The target is a cupin domain-containing protein from Enterobacterales. Its site combines strands near the start of the chain with a largely nonpolar stretch running from another strand through a short helix.

Target sequence: MWQDPETGYLRRHVSPGEMPVDLVSVELPANTAVPMPAISYVSRRQLIWVIEGTLTFEAGTSTYEMAAGDCLELGDPADCVFRNKTTQGCRYAVIVLRPA

Starting minibinder, 74 residues: MSKEEMLVRFRNALKEFATYSEKTLDKYAEIAYPFYMFITGDGDITEAKKKYAKASEKDKEVLIKALQLVLDNQ

All structures and binding effects here are computed predictions, not measurements. Target residues are always marked as such; all others belong to the binder.

Initially, F38 in helix 2 lies against target W2, R11, M36 and S40, and the following loop reaches target W2, R11 and H13. F35, Y52, I64 and L67 surround target I39. Each step modifies the template, the best design so far.

How do F to L at position 35, D to H at 44, I to L at 45 and L to E at 71 affect this binder? It probably underperforms the template by far, and cannot be placed reliably. F35 covered target P37, I39 and S40, which leucine may do less well, but the other substitutions could share the blame.

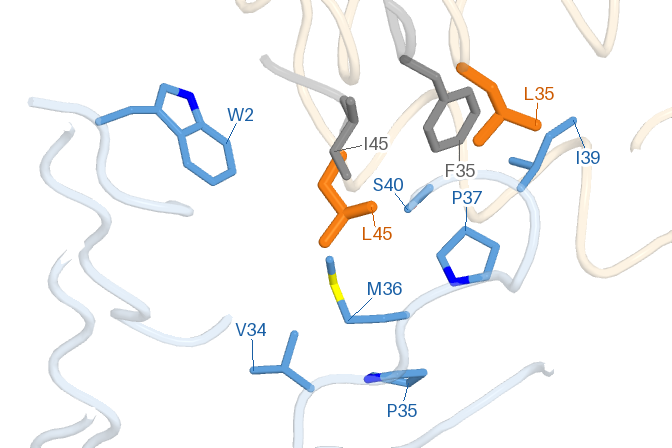
F to L at position 35 and I to L at 45 near target W2, M36, P37 and I39, with old side chains gray, new ones orange and target residues blue. Throughout, dashed lines are the polar contacts of just the one model drawn; the text goes by what most predictions agree on, which may be fewer bonds.

What do L to F at position 63 and D to H at 72 do to recognition? Predicted recognition suffers greatly. These helix 4 residues only grazed target I39 and R44, respectively, so their contacts do not explain why no dependable binding mode remains.

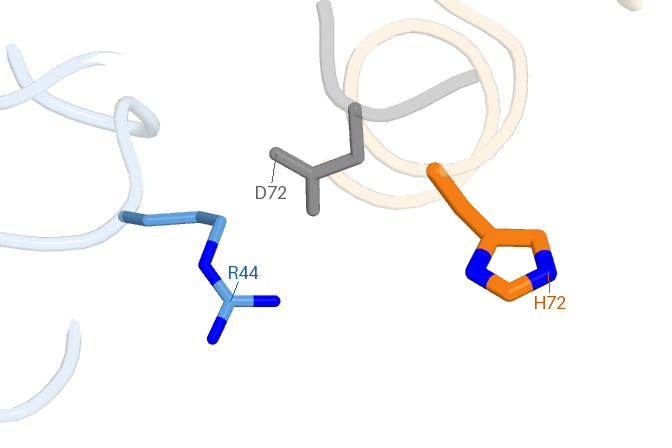
D to H at position 72 near target R44, overlaid on the earlier pose.

Do D to P at position 44 and K to A at 54 disrupt association? No, predicted association is promoted, and both enter the template. P44 rests on target W2 as aspartate did, while position 54 makes no lasting contact. I45 now also meets target W2, I39 reaches target R44, and T46 hydrogen-bonds to target D4, though I64 leaves target V42. Proline may steady the loop, but its effect is not isolated.

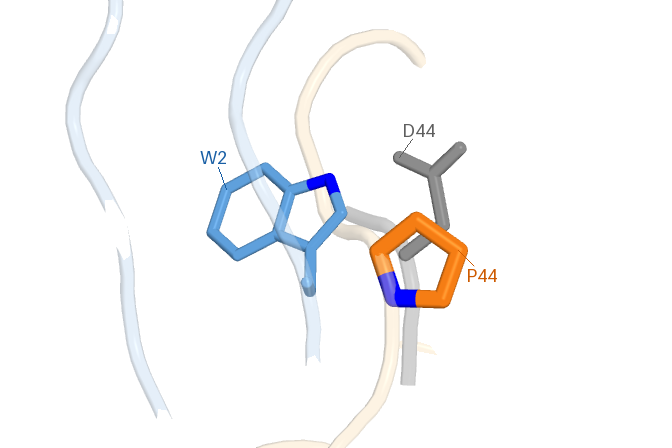
D to P at position 44 beside target W2.

Is the variant with Q to R at position 68 and D to E at 72 worse at binding? No, it is predicted to be comparable, and the template stays. R68 leans on target V42, and E72 trades a hydrogen bond with target S43 for contact with target P99. Losses elsewhere, including T46's bond to target D4, may offset any gain.

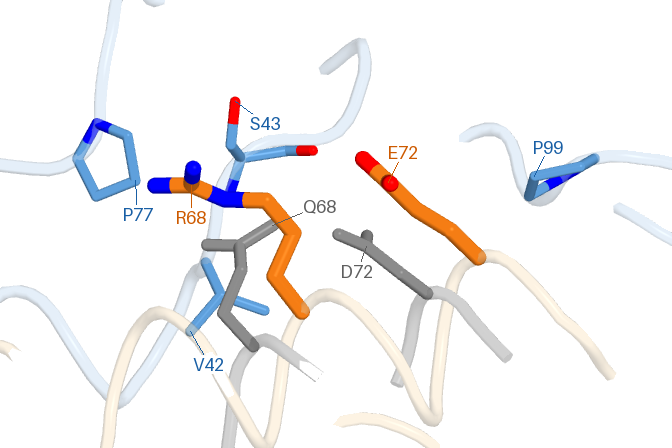
Q to R at position 68 and D to E at 72 near target V42, S43 and P99.

How does the binder fare with I to A at position 39 and D to M at 42? It probably underperforms the template. Alanine gives up packing against target S40, Y41 and R44. In the loop, D42 hydrogen-bonded to the backbone of target M1 and H13 and formed a salt bridge with target R11, which methionine merely brushes. Either loss could matter.

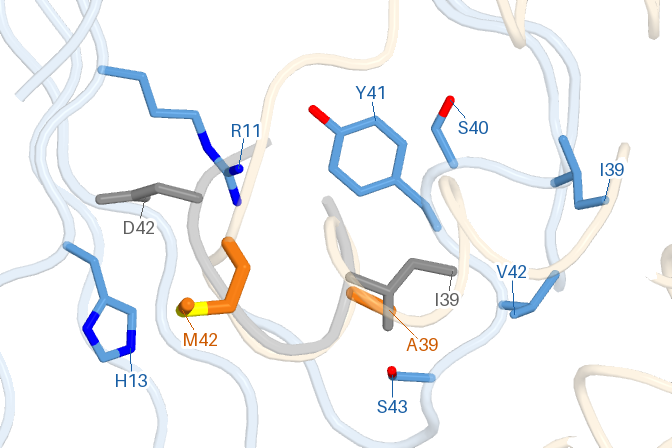
I to A at position 39 and D to M at 42 near target R11, H13 and S40.

How does recognition respond to D to Y at position 42, G to W at 43, P to I at 44 and I to V at 64? It is predicted to suffer severely, with no convincing placement. Bulky replacements remove the D42 carboxylate and may reshape the loop beside target W2 and R11, while valine shortens a side chain touching target I39.

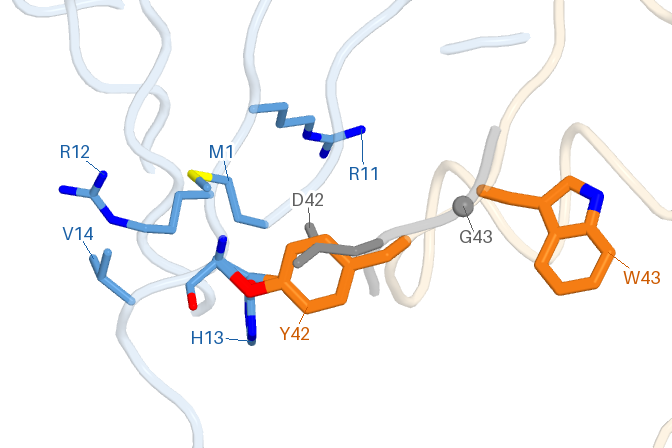
D to Y at position 42 and G to W at 43 near target M1, R11 and H13.

Do G to F at position 41, P to N at 44, I to W at 64 and Q to L at 68 disrupt association? Yes, modelled association is badly disrupted, and the pose becomes uncertain. G41's backbone bonded to target R11, possibly in a conformation that favors glycine. Tryptophan might also crowd target I39.

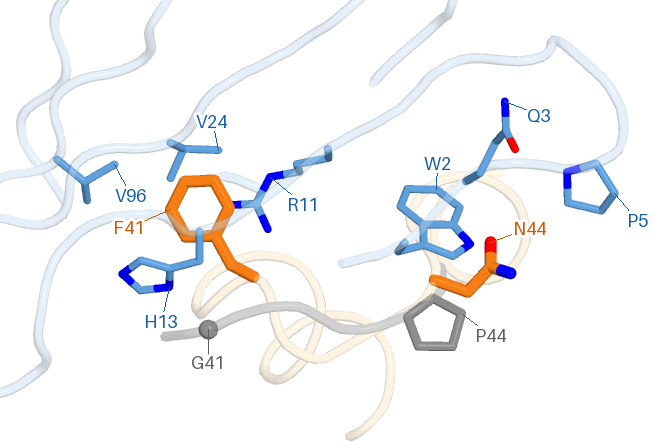
G to F at position 41 and P to N at 44 near target W2, R11 and H13, overlaid on the earlier pose.

Is binding worse with K to G at position 50 and D to Y at 72? No, predicted binding is comparable, so neither is kept. Y72 spreads over target V42, S43, V96, R98 and P99, but the salt bridges from K50 to target E6 and from D42 to target R11 disappear. The gains and losses may cancel.

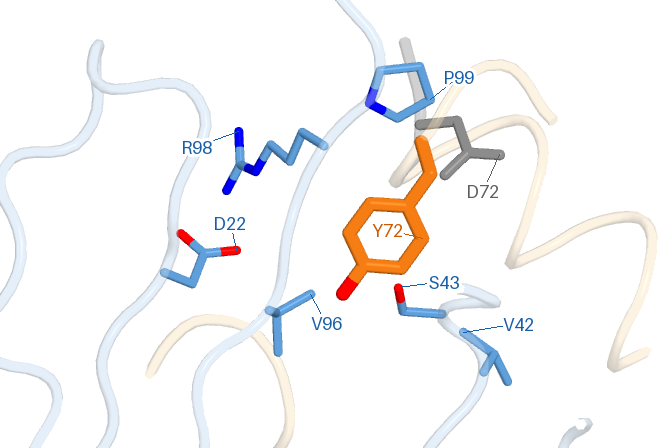
D to Y at position 72 near target V42, S43, R98 and P99, with the old binder overlaid on the new pose.

What follows from D to K at position 42, Y to R at 52, I to R at 64 and Q to F at 74? The variant probably falls far below the template, and finds no reliable orientation. Lysine may repel target R11, and the arginines bring charge to positions that covered nonpolar target P37 and I39.

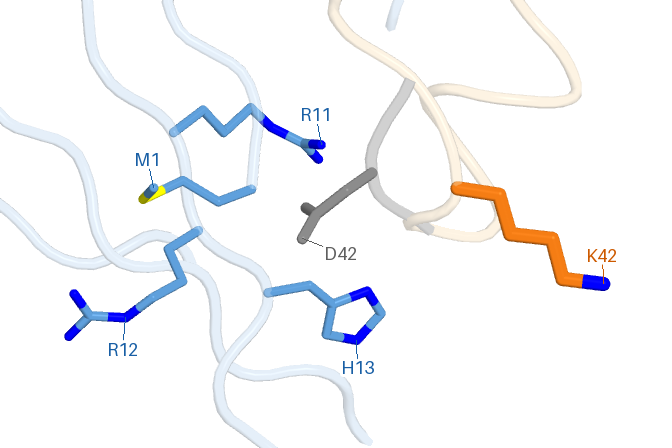
D to K at position 42 near target M1, R11, R12 and H13, overlaid on the earlier pose.

What happens to recognition with F to M at position 35 and Q to L at 68? Computed recognition drops sharply, leaving no trustworthy complex. Q68 only skimmed target V42 and S43, so losing the flat ring against target P37 and I39 seems the likelier cause. That fits the first step, though neither isolates position 35.

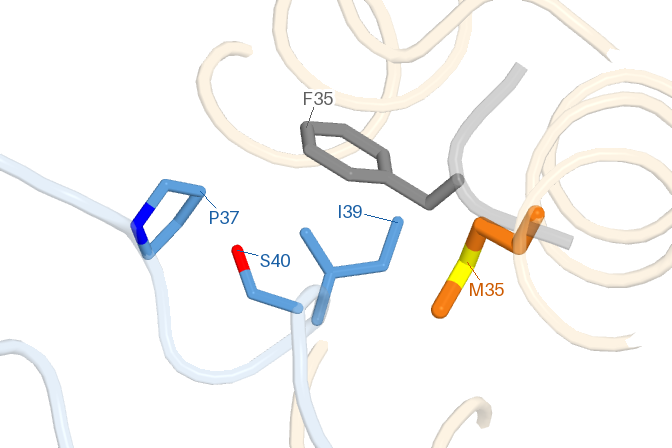
F to M at position 35 near target P37, I39 and S40.

Do F to E at position 38 and L to Y at 71 disrupt association? Yes, severe disruption is predicted, with no settled pose. Glutamate is costly to bury and probably a poor replacement for a ring lying against target W2 and M36. Tyrosine also adds bulk beside target V42 and S43.

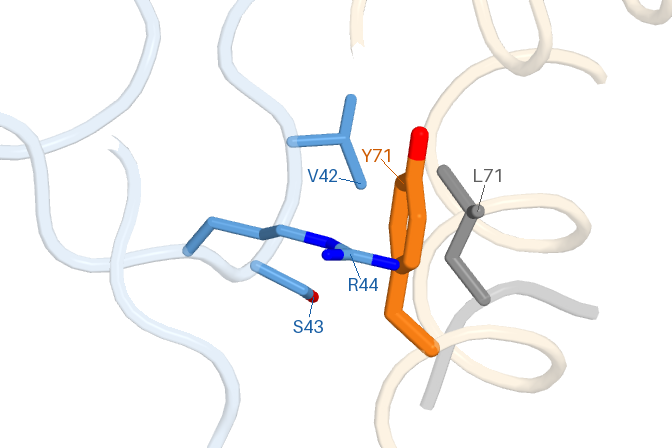
L to Y at position 71 near target V42, S43 and R44.

Is the variant with F to A at position 38 and Q to L at 68 a worse binder? Yes, it is predicted to be far worse, and its placement is unclear. Alanine adds no charge, suggesting that losing the ring is itself harmful, although L68 also appears in other poor variants.

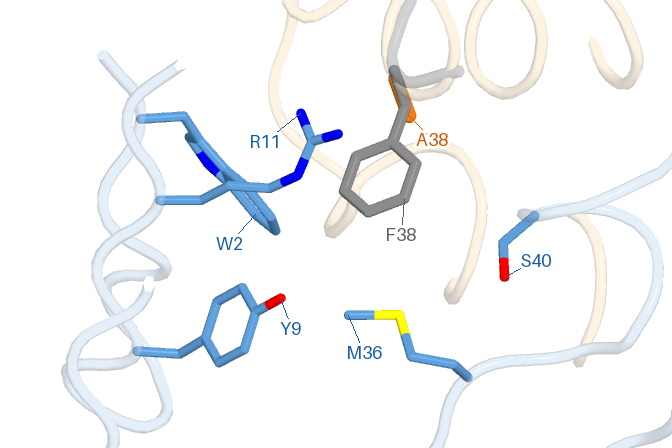
F to A at position 38 near target W2, R11 and M36, overlaid on the earlier pose.

How does the binder perform with L to Y at position 63 and D to V at 72? It probably underperforms the template, and its docking is uncertain. Valine cannot reproduce D72's side-chain hydrogen bonding, but the bond to target S43 was dispensable earlier. An aromatic residue at 63, as in the second step, may instead disturb helix packing.

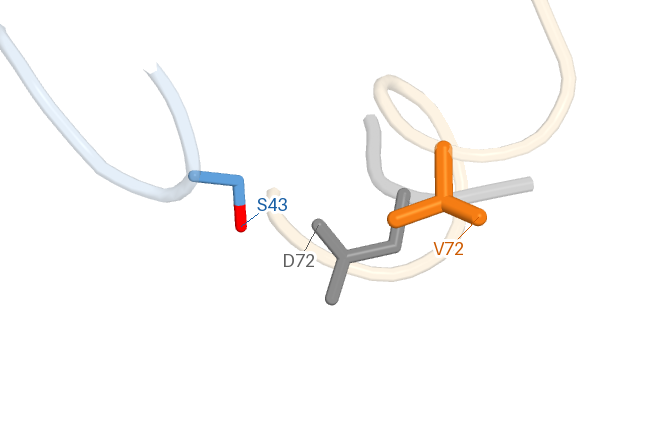
D to V at position 72 beside target S43.

How do F to I at position 38 and D to T at 72 influence recognition? Predicted recognition suffers heavily, with no credible arrangement. Isoleucine is hydrophobic, but its branched shape presumably cannot replace a flat ring against target W2, R11 and M36.

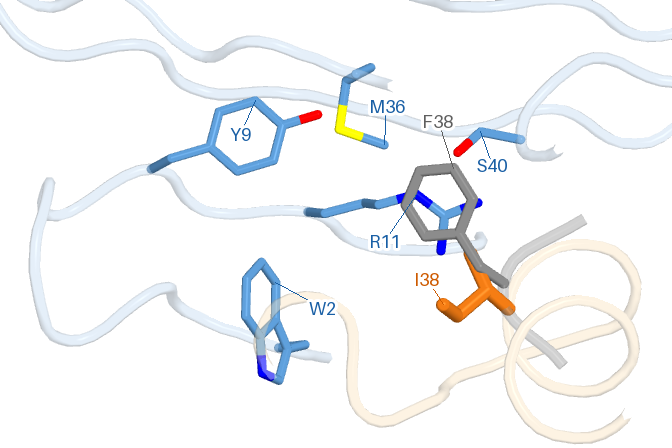
F to I at position 38 near target W2, R11 and M36.

Do F to M at position 38 and I to K at 45 disrupt association? Yes, computed association is greatly disrupted, and no clear pose emerges. Both original residues touched target W2 and M36, so this patch may suffer from both the missing ring and the added charge.

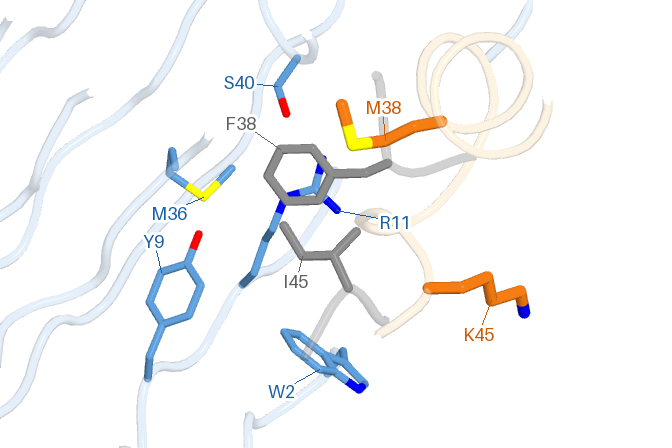
F to M at position 38 and I to K at 45 near target W2 and M36.

Is binding worse with T to D at position 19 and L to M at 67? No, it is predicted to be better, and both join the template. M67 touches target I39 and V42 just as leucine did, D19 has no persistent target partner, and I39 loses target R44. Flexible methionine may fit more comfortably, but the contacts do not establish the cause.

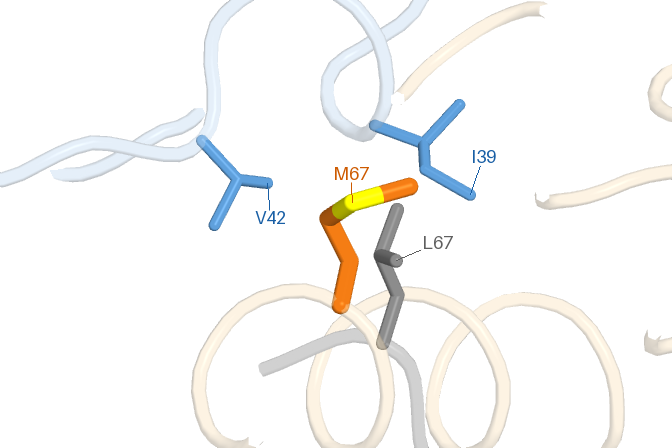
L to M at position 67 beside target I39 and V42.

What is the effect of V to A at position 8, Y to L at 28, P to D at 34 and A to G at 53? The variant probably outperforms the template, and replaces it. None of these helical positions steadily touches the target, suggesting an indirect effect, perhaps from removing a proline in helix 2. D42 gains a hydrogen bond to target H13 but loses its salt bridge to target R11. L71 reaches target R44, and F38 leaves target S40.

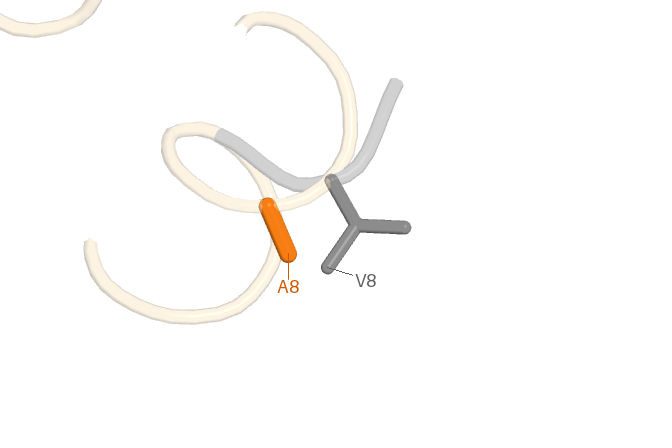
V to A at position 8, with no target residue close enough to draw.

How is recognition affected by G to R at position 41, I to L at 45, Y to L at 52 and L to I at 63? It is predicted to suffer greatly. R41 loses glycine's backbone bonds to target R11 and H13, and L52 keeps target P37 but loses target I39. Helix 3 also loses its contacts with target E6. L45 preserves its packing, I63 meets target I39 and D42 regains its salt bridge, apparently without compensating.

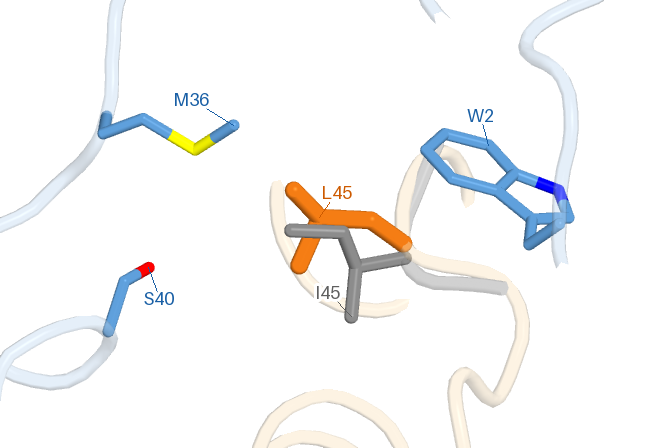
I to L at position 45 near target W2, M36 and S40.

The best design comes from step 17 and carries A8, D19, L28, D34, P44, G53, A54 and M67. It is predicted to bind far better than the start, with a confidently modelled interface.

Final sequence: MSKEEMLARFRNALKEFADYSEKTLDKLAEIAYDFYMFITGDGPITEAKKKYGAASEKDKEVLIKAMQLVLDNQ

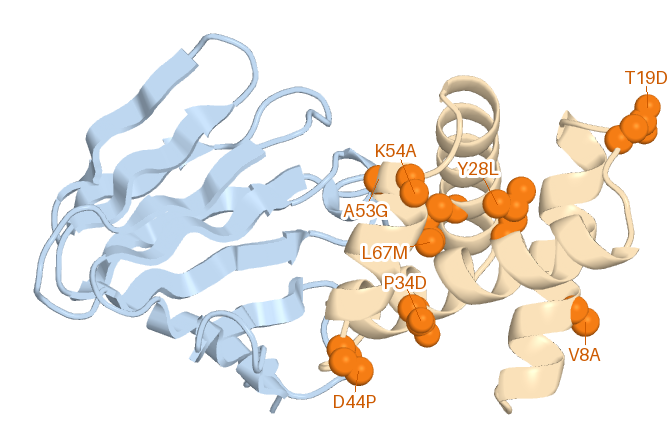
The final complex, with the target pale blue, the binder pale orange and side chains that differ from the start as orange spheres.

For this target, the predictions favor aromatic rings at the center: F38 against target W2, R11 and M36, and F35 and Y52 against target P37 and I39. Nonpolar I64 and M67 complete the cover of target I39, while the binder's I39 meets target S40. In the loop, they favor G41 and D42 for hydrogen bonds around target R11 and H13, with P44 and I45 against target W2. Polar T46, K49 and K50 engage target D4, P35 and E6, respectively, though some of these edge contacts can be traded away, as can that of D72.

The predictions discourage replacing the central rings, adding bulk at positions 41 to 43, or putting charge on the nonpolar patches, and extra contact at position 72 brings no clear benefit. Because substitutions always come in groups, each single-position preference remains an inference.